The target is the delta subunit of bacterial ATP synthase.

Target sequence: MKAVVLARRYAKALFELAKEKKIVDQIAAELQAFEATLTESLEVRHFLFSPERSIAEKKDVLQKSLAKACSPLFSRFLVYLLEKRRQHIIVEIATEFRVLYDVHANRIRGLAVSAQKIRKAEMKHLKSSLSKQFNATVELENHVDESMLGGLILQVGGKIYDNSLRNHVTQLEKKLLAEA

Starting minibinder: SDAEDLAIIKQAFREVYDSWDPEEESLDDFWRQLKAKLGPALWQRFLEFYRNPKNPELQNYMYYVLRQ

Co-folded model of the target and the binder:
Amino acid sequence: MKAVVLARRYAKALFELAKEKKIVDQIAAELQAFEATLTESLEVRHFLFSPERSIAEKKDVLQKSLAKACSPLFSRFLVYLLEKRRQHIIVEIATEFRVLYDVHANRIRGLAVSAQKIRKAEMKHLKSSLSKQFNATVELENHVDESMLGGLILQVGGKIYDNSLRNHVTQLEKKLLAEA
Amino acid sequence: SDAEDLAIIKQAFREVYDSWDPEEESLDDFWRQLKAKLGPALWQRFLEFYRNPKNPELQNYMYYVLRQ
Repeated sequence: MKAVVLARRYAKALFELAKEKKIVDQIAAELQAFEATLTESLEVRHFLFSPERSIAEKKDVLQKSLAKACSPLFSRFLVYLLEKRRQHIIVEIATEFRVLYDVHANRIRGLAVSAQKIRKAEMKHLKSSLSKQFNATVELENHVDESMLGGLILQVGGKIYDNSLRNHVTQLEKKLLAEA
Repeated sequence: SDAEDLAIIKQAFREVYDSWDPEEESLDDFWRQLKAKLGPALWQRFLEFYRNPKNPELQNYMYYVLRQ
């Protein structure tokens, strides 16, 4: 993506200010909510990206809309992005902020690829076992790949646990359950 | 036709995006370059397509491209 370096700089700056003010969780939630609004609302995108609306008009509407809904830090950050004409990278900023936030929260995100959807009870057990192994909070997303004959591929904490071979399935299960 | 104009506008948008450096250029620089590339007549057509809430094809295309 063209603006990844730029987005990382903005995300880092926002994250450091949020840490200084001890509101990292609040900023993370506000950024996630605004990202969702941009993705889901044509009207919001139409307004923010309009080549016809003046910067003054965009700032005024944004400040008024956010005044009671968001922290002063987040509101000022969005206004600043708008002033720099960088509102188009907000989704990338949110992505980069989440990386920093996960490290701060001692959270590791992982992917479980399986032939069928993993049941909720099995997913909970996997998360608990992996969390103990990594001494961190593990969040798993399940991706179903029906082209697999069977088994489970775990991508978590920079490691891949591939059970495409019979022995690897047995080893992975024993390792995860023994270390829980 | 609307289809022909929209296709030309999308191509111009993509070409401007491909040469645009968001590290050194603003979104206002982008619009200025697009307007220059389209010329006055097609720029007005672009604004007409952009304003049309019943056919968001252009807005969705732009949002997709700008995120690349």

All structures and effects on binding here are a model's predictions, presumably reasonable, but none is measured.

Round 1. What does L47->F, in the binder's third helix, do?

Prediction: Predicted binding is weaker. Leucine rests against target E52, while phenylalanine also reaches P51. Binder E25 gains a backbone hydrogen bond to target R86, but binder Y50 loses one to target H46. The larger ring may fit less comfortably despite touching more.

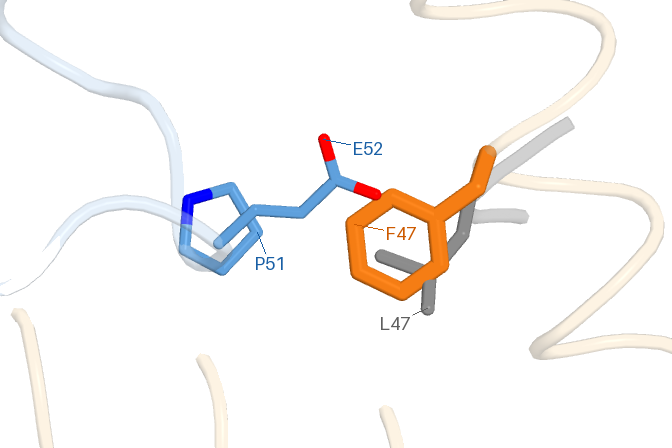
L47->F beside target P51 and E52, with the old side chain gray, the new one orange and target residues blue. Throughout, dashed lines are the polar contacts of just the one model drawn; a bond that most other predictions lack is treated as absent in the text.

Round 2. How does L27->V, in the second helix, fare?

Prediction: Predicted affinity is much lower. Leucine lies against target R85, but with valine the model cannot place the binder reliably. Valine is shorter and branches next to the backbone, which may suit both the contact and the helix less well.

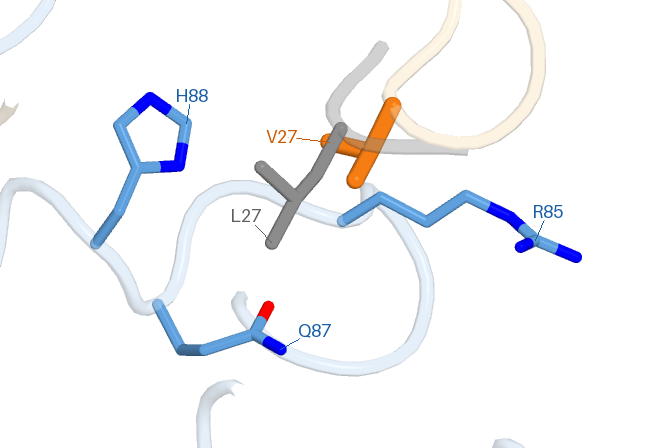
L27->V near target R85, Q87 and H88.

Round 3. What about L27->T?

Prediction: This is a far poorer predicted binder. The pose is again uncertain, so no new contact can be weighed against leucine's with target R85. Threonine shares valine's short, branched shape and may share its drawbacks.

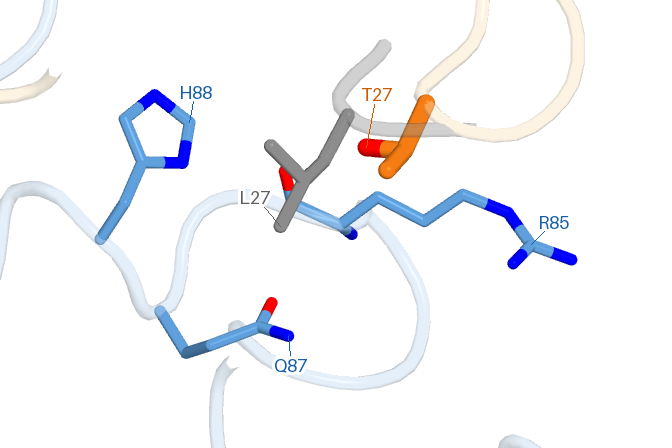
L27->T near target R85, Q87 and H88.

Round 4. What follows from L47->A?

Prediction: The replacement is predicted to be deleterious. Alanine only grazes target E52, where leucine packs. New contacts form with target A3 and L6, but backbone hydrogen bonds to K2 and H46 disappear. A methyl group probably leaves this spot underfilled.

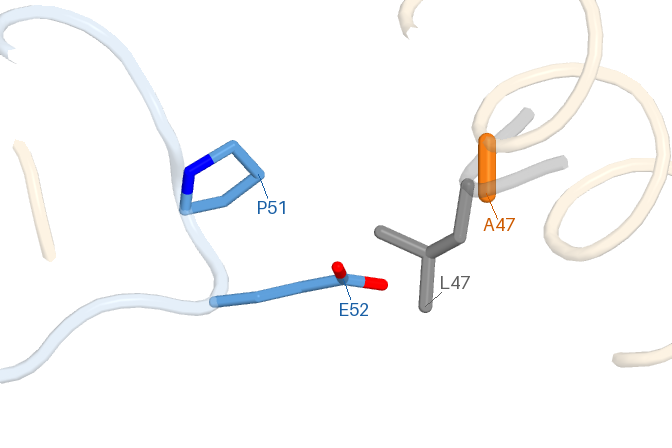
L47->A beside target P51 and E52.

Round 5. How does L27->D compare with the parent, still the starting design?

Prediction: Predicted binding is much weaker. Aspartate could in principle pair with target R85, yet no trustworthy pose emerges. Taken with valine and threonine, this suggests that the position needs leucine's nonpolar length.

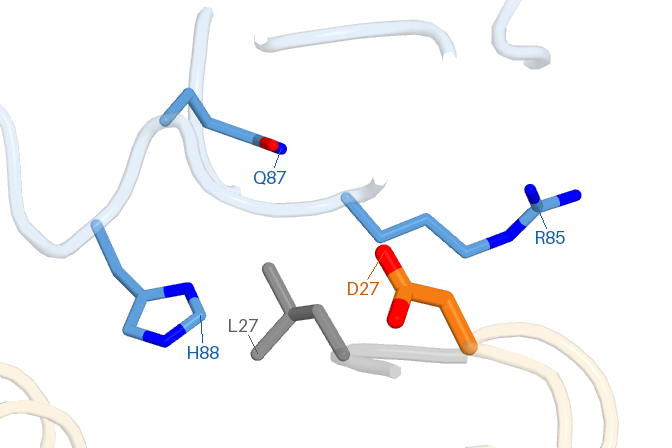
L27->D near target R85, Q87 and H88.

Round 6. What happens with L47->Q?

Prediction: Predicted affinity is lower. Glutamine exchanges leucine's packing against target E52 for a hydrogen bond to it. Water competes for such bonds, so this one may not repay the lost nonpolar contact.

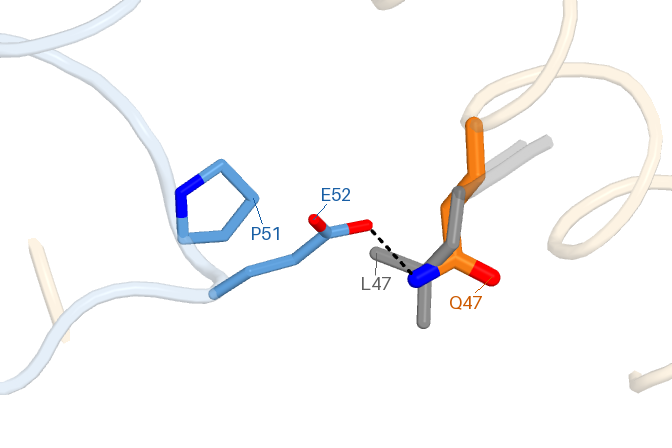
L47->Q beside target P51 and E52.

Round 7. What is the effect of E23->Y, in the loop after the first helix?

Prediction: It is predicted to be neutral, and the parent stays. Glutamate forms a salt bridge with target R9, packs against L6 and hydrogen bonds to its backbone. Tyrosine instead bonds to the V5 backbone and covers V5 and L6, while binder Q59 gains contact with target H46. The added packing may offset the missing charge pair.

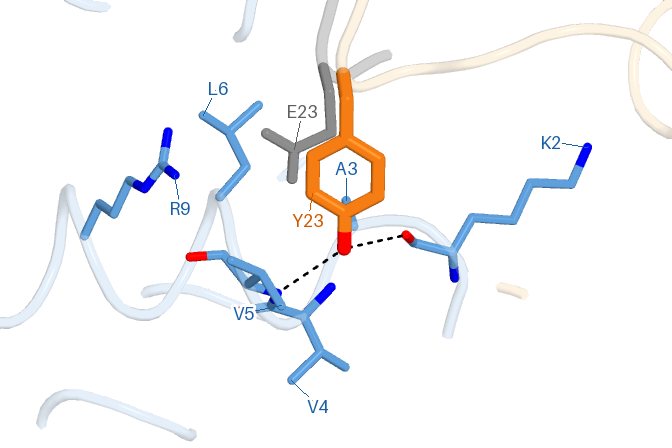
E23->Y with target K2 through L6 and R9.

Round 8. Where does L47->E lead?

Prediction: It gives a poorer predicted binder. Leucine's contact with target E52 gives way to a pose too uncertain to interpret, though repulsion between the two glutamates is plausible. Larger, smaller, polar and acidic replacements all trail leucine, suggesting that both its size and its nonpolar character matter.

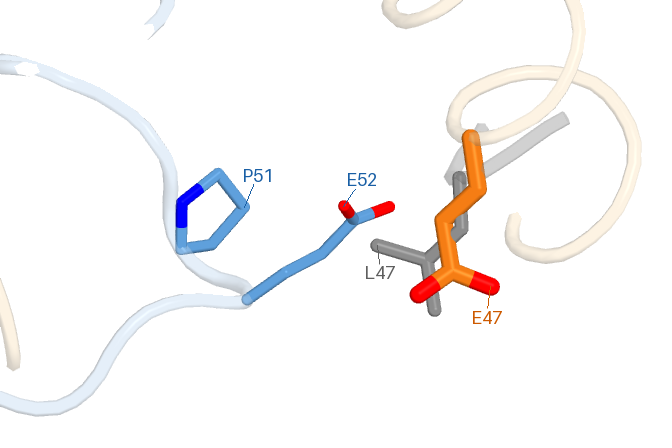
L47->E beside target P51 and E52.

Round 9. What does the loop replacement P22->E do?

Prediction: Predicted affinity is essentially unchanged, so it is not kept. Glutamate retains proline's contacts with target K2 and A3, and adds hydrogen bonds to H88 and, through its backbone, R86. Binder E23, E25 and W31 also gain hydrogen bonds. The contacts do not explain why these additions bring no benefit.

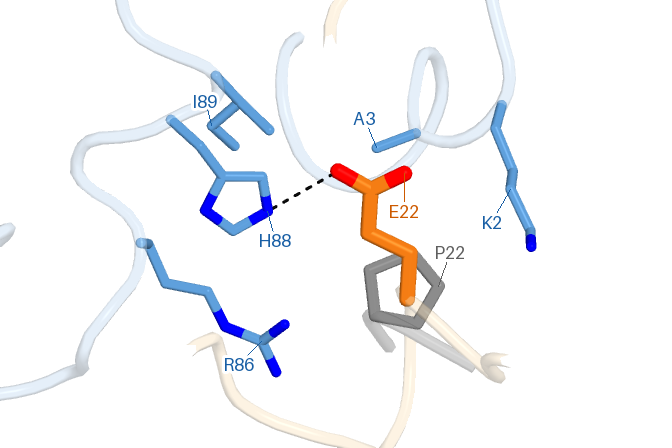
P22->E with target K2, A3, R86, H88 and I89.

Round 10. How does W31->Y, in the second helix, fare?

Prediction: Predicted binding is stronger, and this design becomes the parent. Both rings pack against target P51, but tyrosine also hydrogen bonds to the backbone of target F49. Binder L47 now reaches target P51, and binder Q59 reaches target H46. The smaller ring with a polar tip may let this face settle more closely.

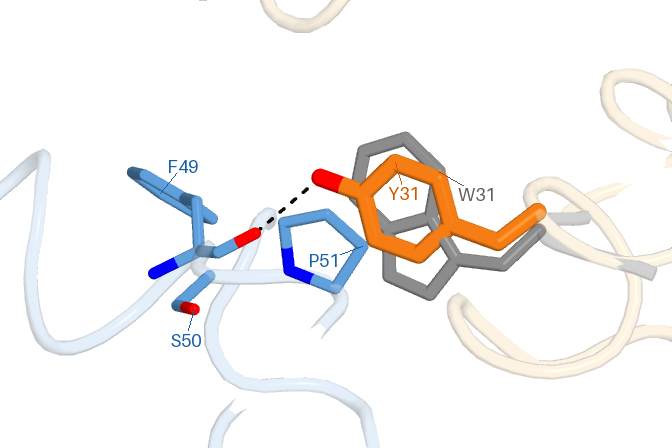
W31->Y beside target F49, S50 and P51.

Round 11. What about S26->D, just before the second helix?

Prediction: The replacement is predicted to be beneficial and is carried forward with Y31. In the parent, serine only brushes target K84 and R85, whereas aspartate packs against R85. Binder L66 gains contact with target H88, and binder E23 loses its bond to the target V5 backbone. No salt bridge appears for aspartate, but its negative charge plausibly suits this basic patch, and it may also cap the helix.

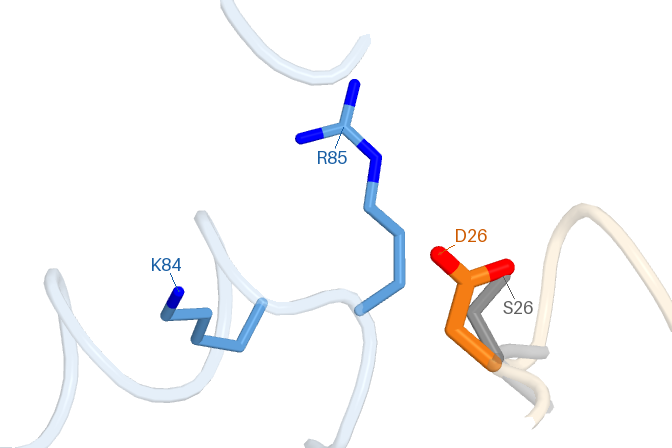
S26->D beside target K84 and R85.

Round 12. What follows from P56->L, in the fourth helix?

Prediction: Predicted binding is about the same, and proline stays. Either side chain rests on target L42, so a nonpolar contact may be all that is needed here. The salt bridge to target R9 and two packing contacts, at H46 and H88, drop out with no evident cost.

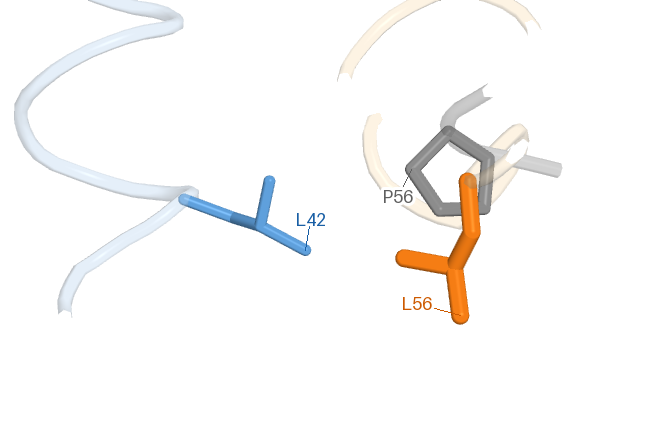
P56->L beside target L42.

Round 13. What happens with Y50->W, in the third helix?

Prediction: Predicted affinity is lower. Tyrosine packs against target H46, S50 and P51 and hydrogen bonds to the backbones of H46 and S50. Tryptophan keeps the packing and H46 bonds and reaches F49, but loses the S50 bond, which may be the cost. Elsewhere, binder E23 trades target R9 for A3 and V5, and contacts with H88 and K2 are lost.

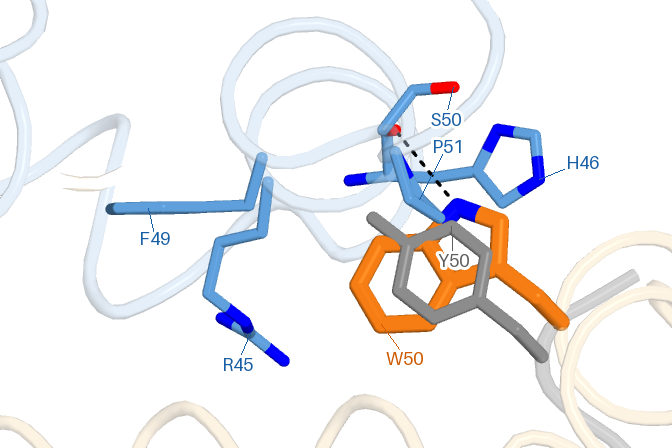
Y50->W with target R45, H46, F49, S50 and P51.

Round 14. How does Y50->F compare with the parent?

Prediction: It is a poorer predicted binder. Phenylalanine preserves the packing and adds target F49, but makes none of tyrosine's hydrogen bonds. Since only a hydroxyl is removed, and tryptophan also misses target S50, that hydroxyl probably anchors the ring.

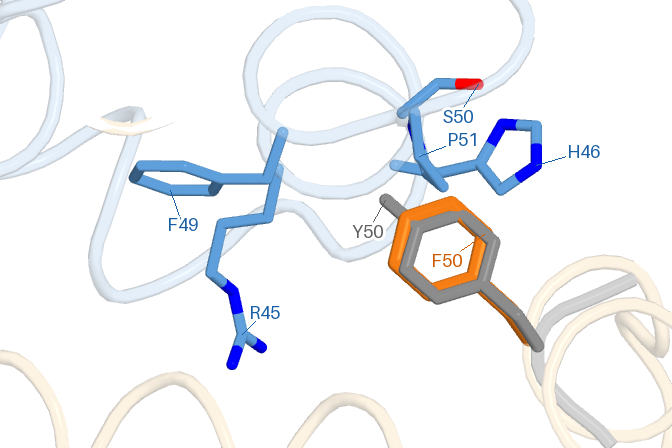
Y50->F with target R45, H46, F49, S50 and P51.

Round 15. What does L66->M, in the fourth helix, do?

Prediction: Predicted affinity is higher, and M66 joins the parent. Leucine packs against target F49 and H88, yet methionine merely skims E92, so the benefit is probably indirect. Binder L27 shifts from target Q87 to H88, binder Y63 gains a hydrogen bond to target T39, and the binder E23 backbone bonds to target R86. Flexible methionine may make room for these adjustments.

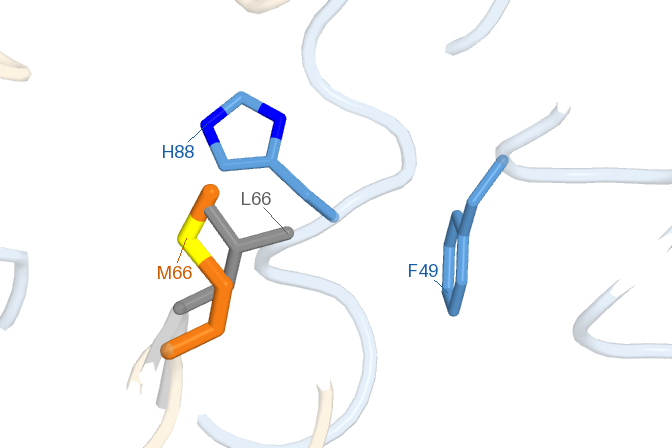
L66->M with target F49 and H88.

Round 16. What is the effect of Q59->E, in the same helix?

Prediction: It is predicted to be neutral and is not adopted. Glutamine touches target H46, while glutamate also touches L42 and R45, without forming a salt bridge. Binder Y63 loses its bond to target T39, so gains and losses may cancel.

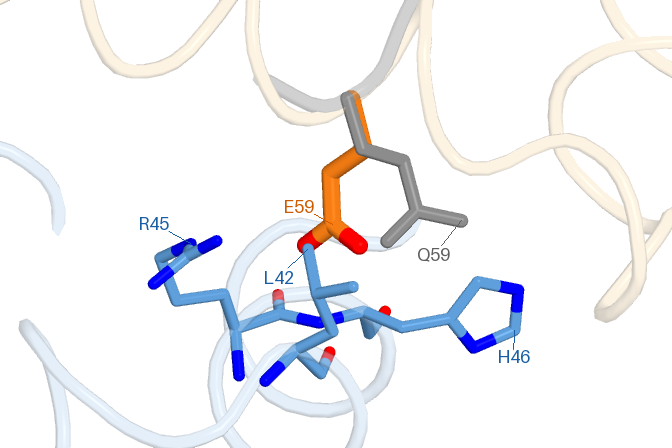
Q59->E with target L42, R45 and H46.

Round 17. How does Y63->R, also in the fourth helix, fare?

Prediction: Predicted binding is much weaker. Tyrosine packs against target R45 and F49 and hydrogen bonds to T39. Arginine bonds to the T39 backbone, but loses F49 and brings its positive charge close to R45. Repulsion and lost aromatic packing are the likely causes. Farther off, contacts move from target R9, R86 and H88 toward A3, V4 and V5.

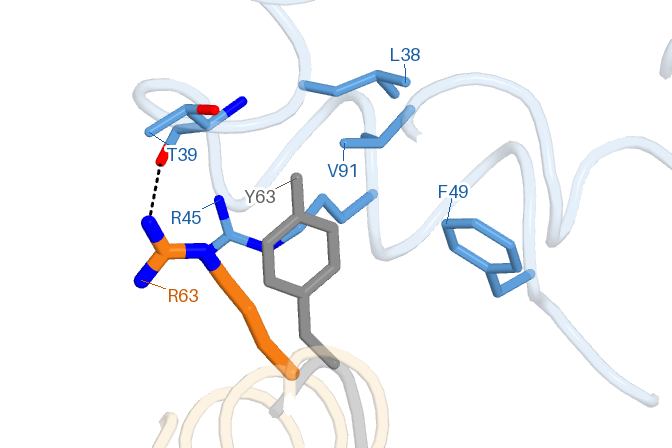
Y63->R with target L38, T39, R45, F49 and V91.

The best design combines W31->Y, S26->D and L66->M. It is a far better predicted binder than the start, with a confidently modelled interface.

Final sequence: SDAEDLAIIKQAFREVYDSWDPEEEDLDDFYRQLKAKLGPALWQRFLEFYRNPKNPELQNYMYYVMRQ

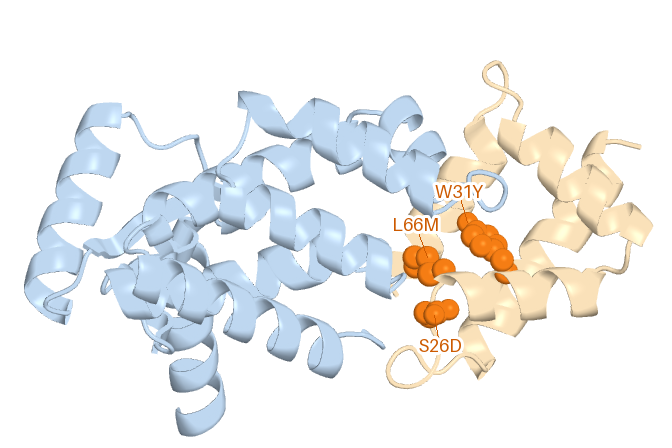
The final complex, with the target pale blue, the binder pale orange and side chains that differ from the start as orange spheres.

The predictions favor a binder that surrounds the target's H46 to E52 stretch with well-sized rings and nonpolar groups. Tyrosines at binder positions 31 and 50 pack against target P51 while bonding to nearby backbone, and leucine at 47 rests on target E52. Tyrosine at 63 covers target R45 and F49. At the basic patch around target R85, the preferred arrangement is leucine at binder position 27 between aspartates at 26 and 28. Methionine is favored over leucine at 66, apparently for its effect on neighboring contacts.

Binder Y17, D18 and W20 hold target K2, and binder R51 and R67 pair with target E52 and E92, though none of these is tested by replacement. Binder positions 22, 23, 56 and 59 each tolerate the one alternative tried. The predictions argue against short or polar side chains at 27, departures from leucine at 47, rings lacking tyrosine's hydroxyl at 50, and a positive charge at 63 beside target R45.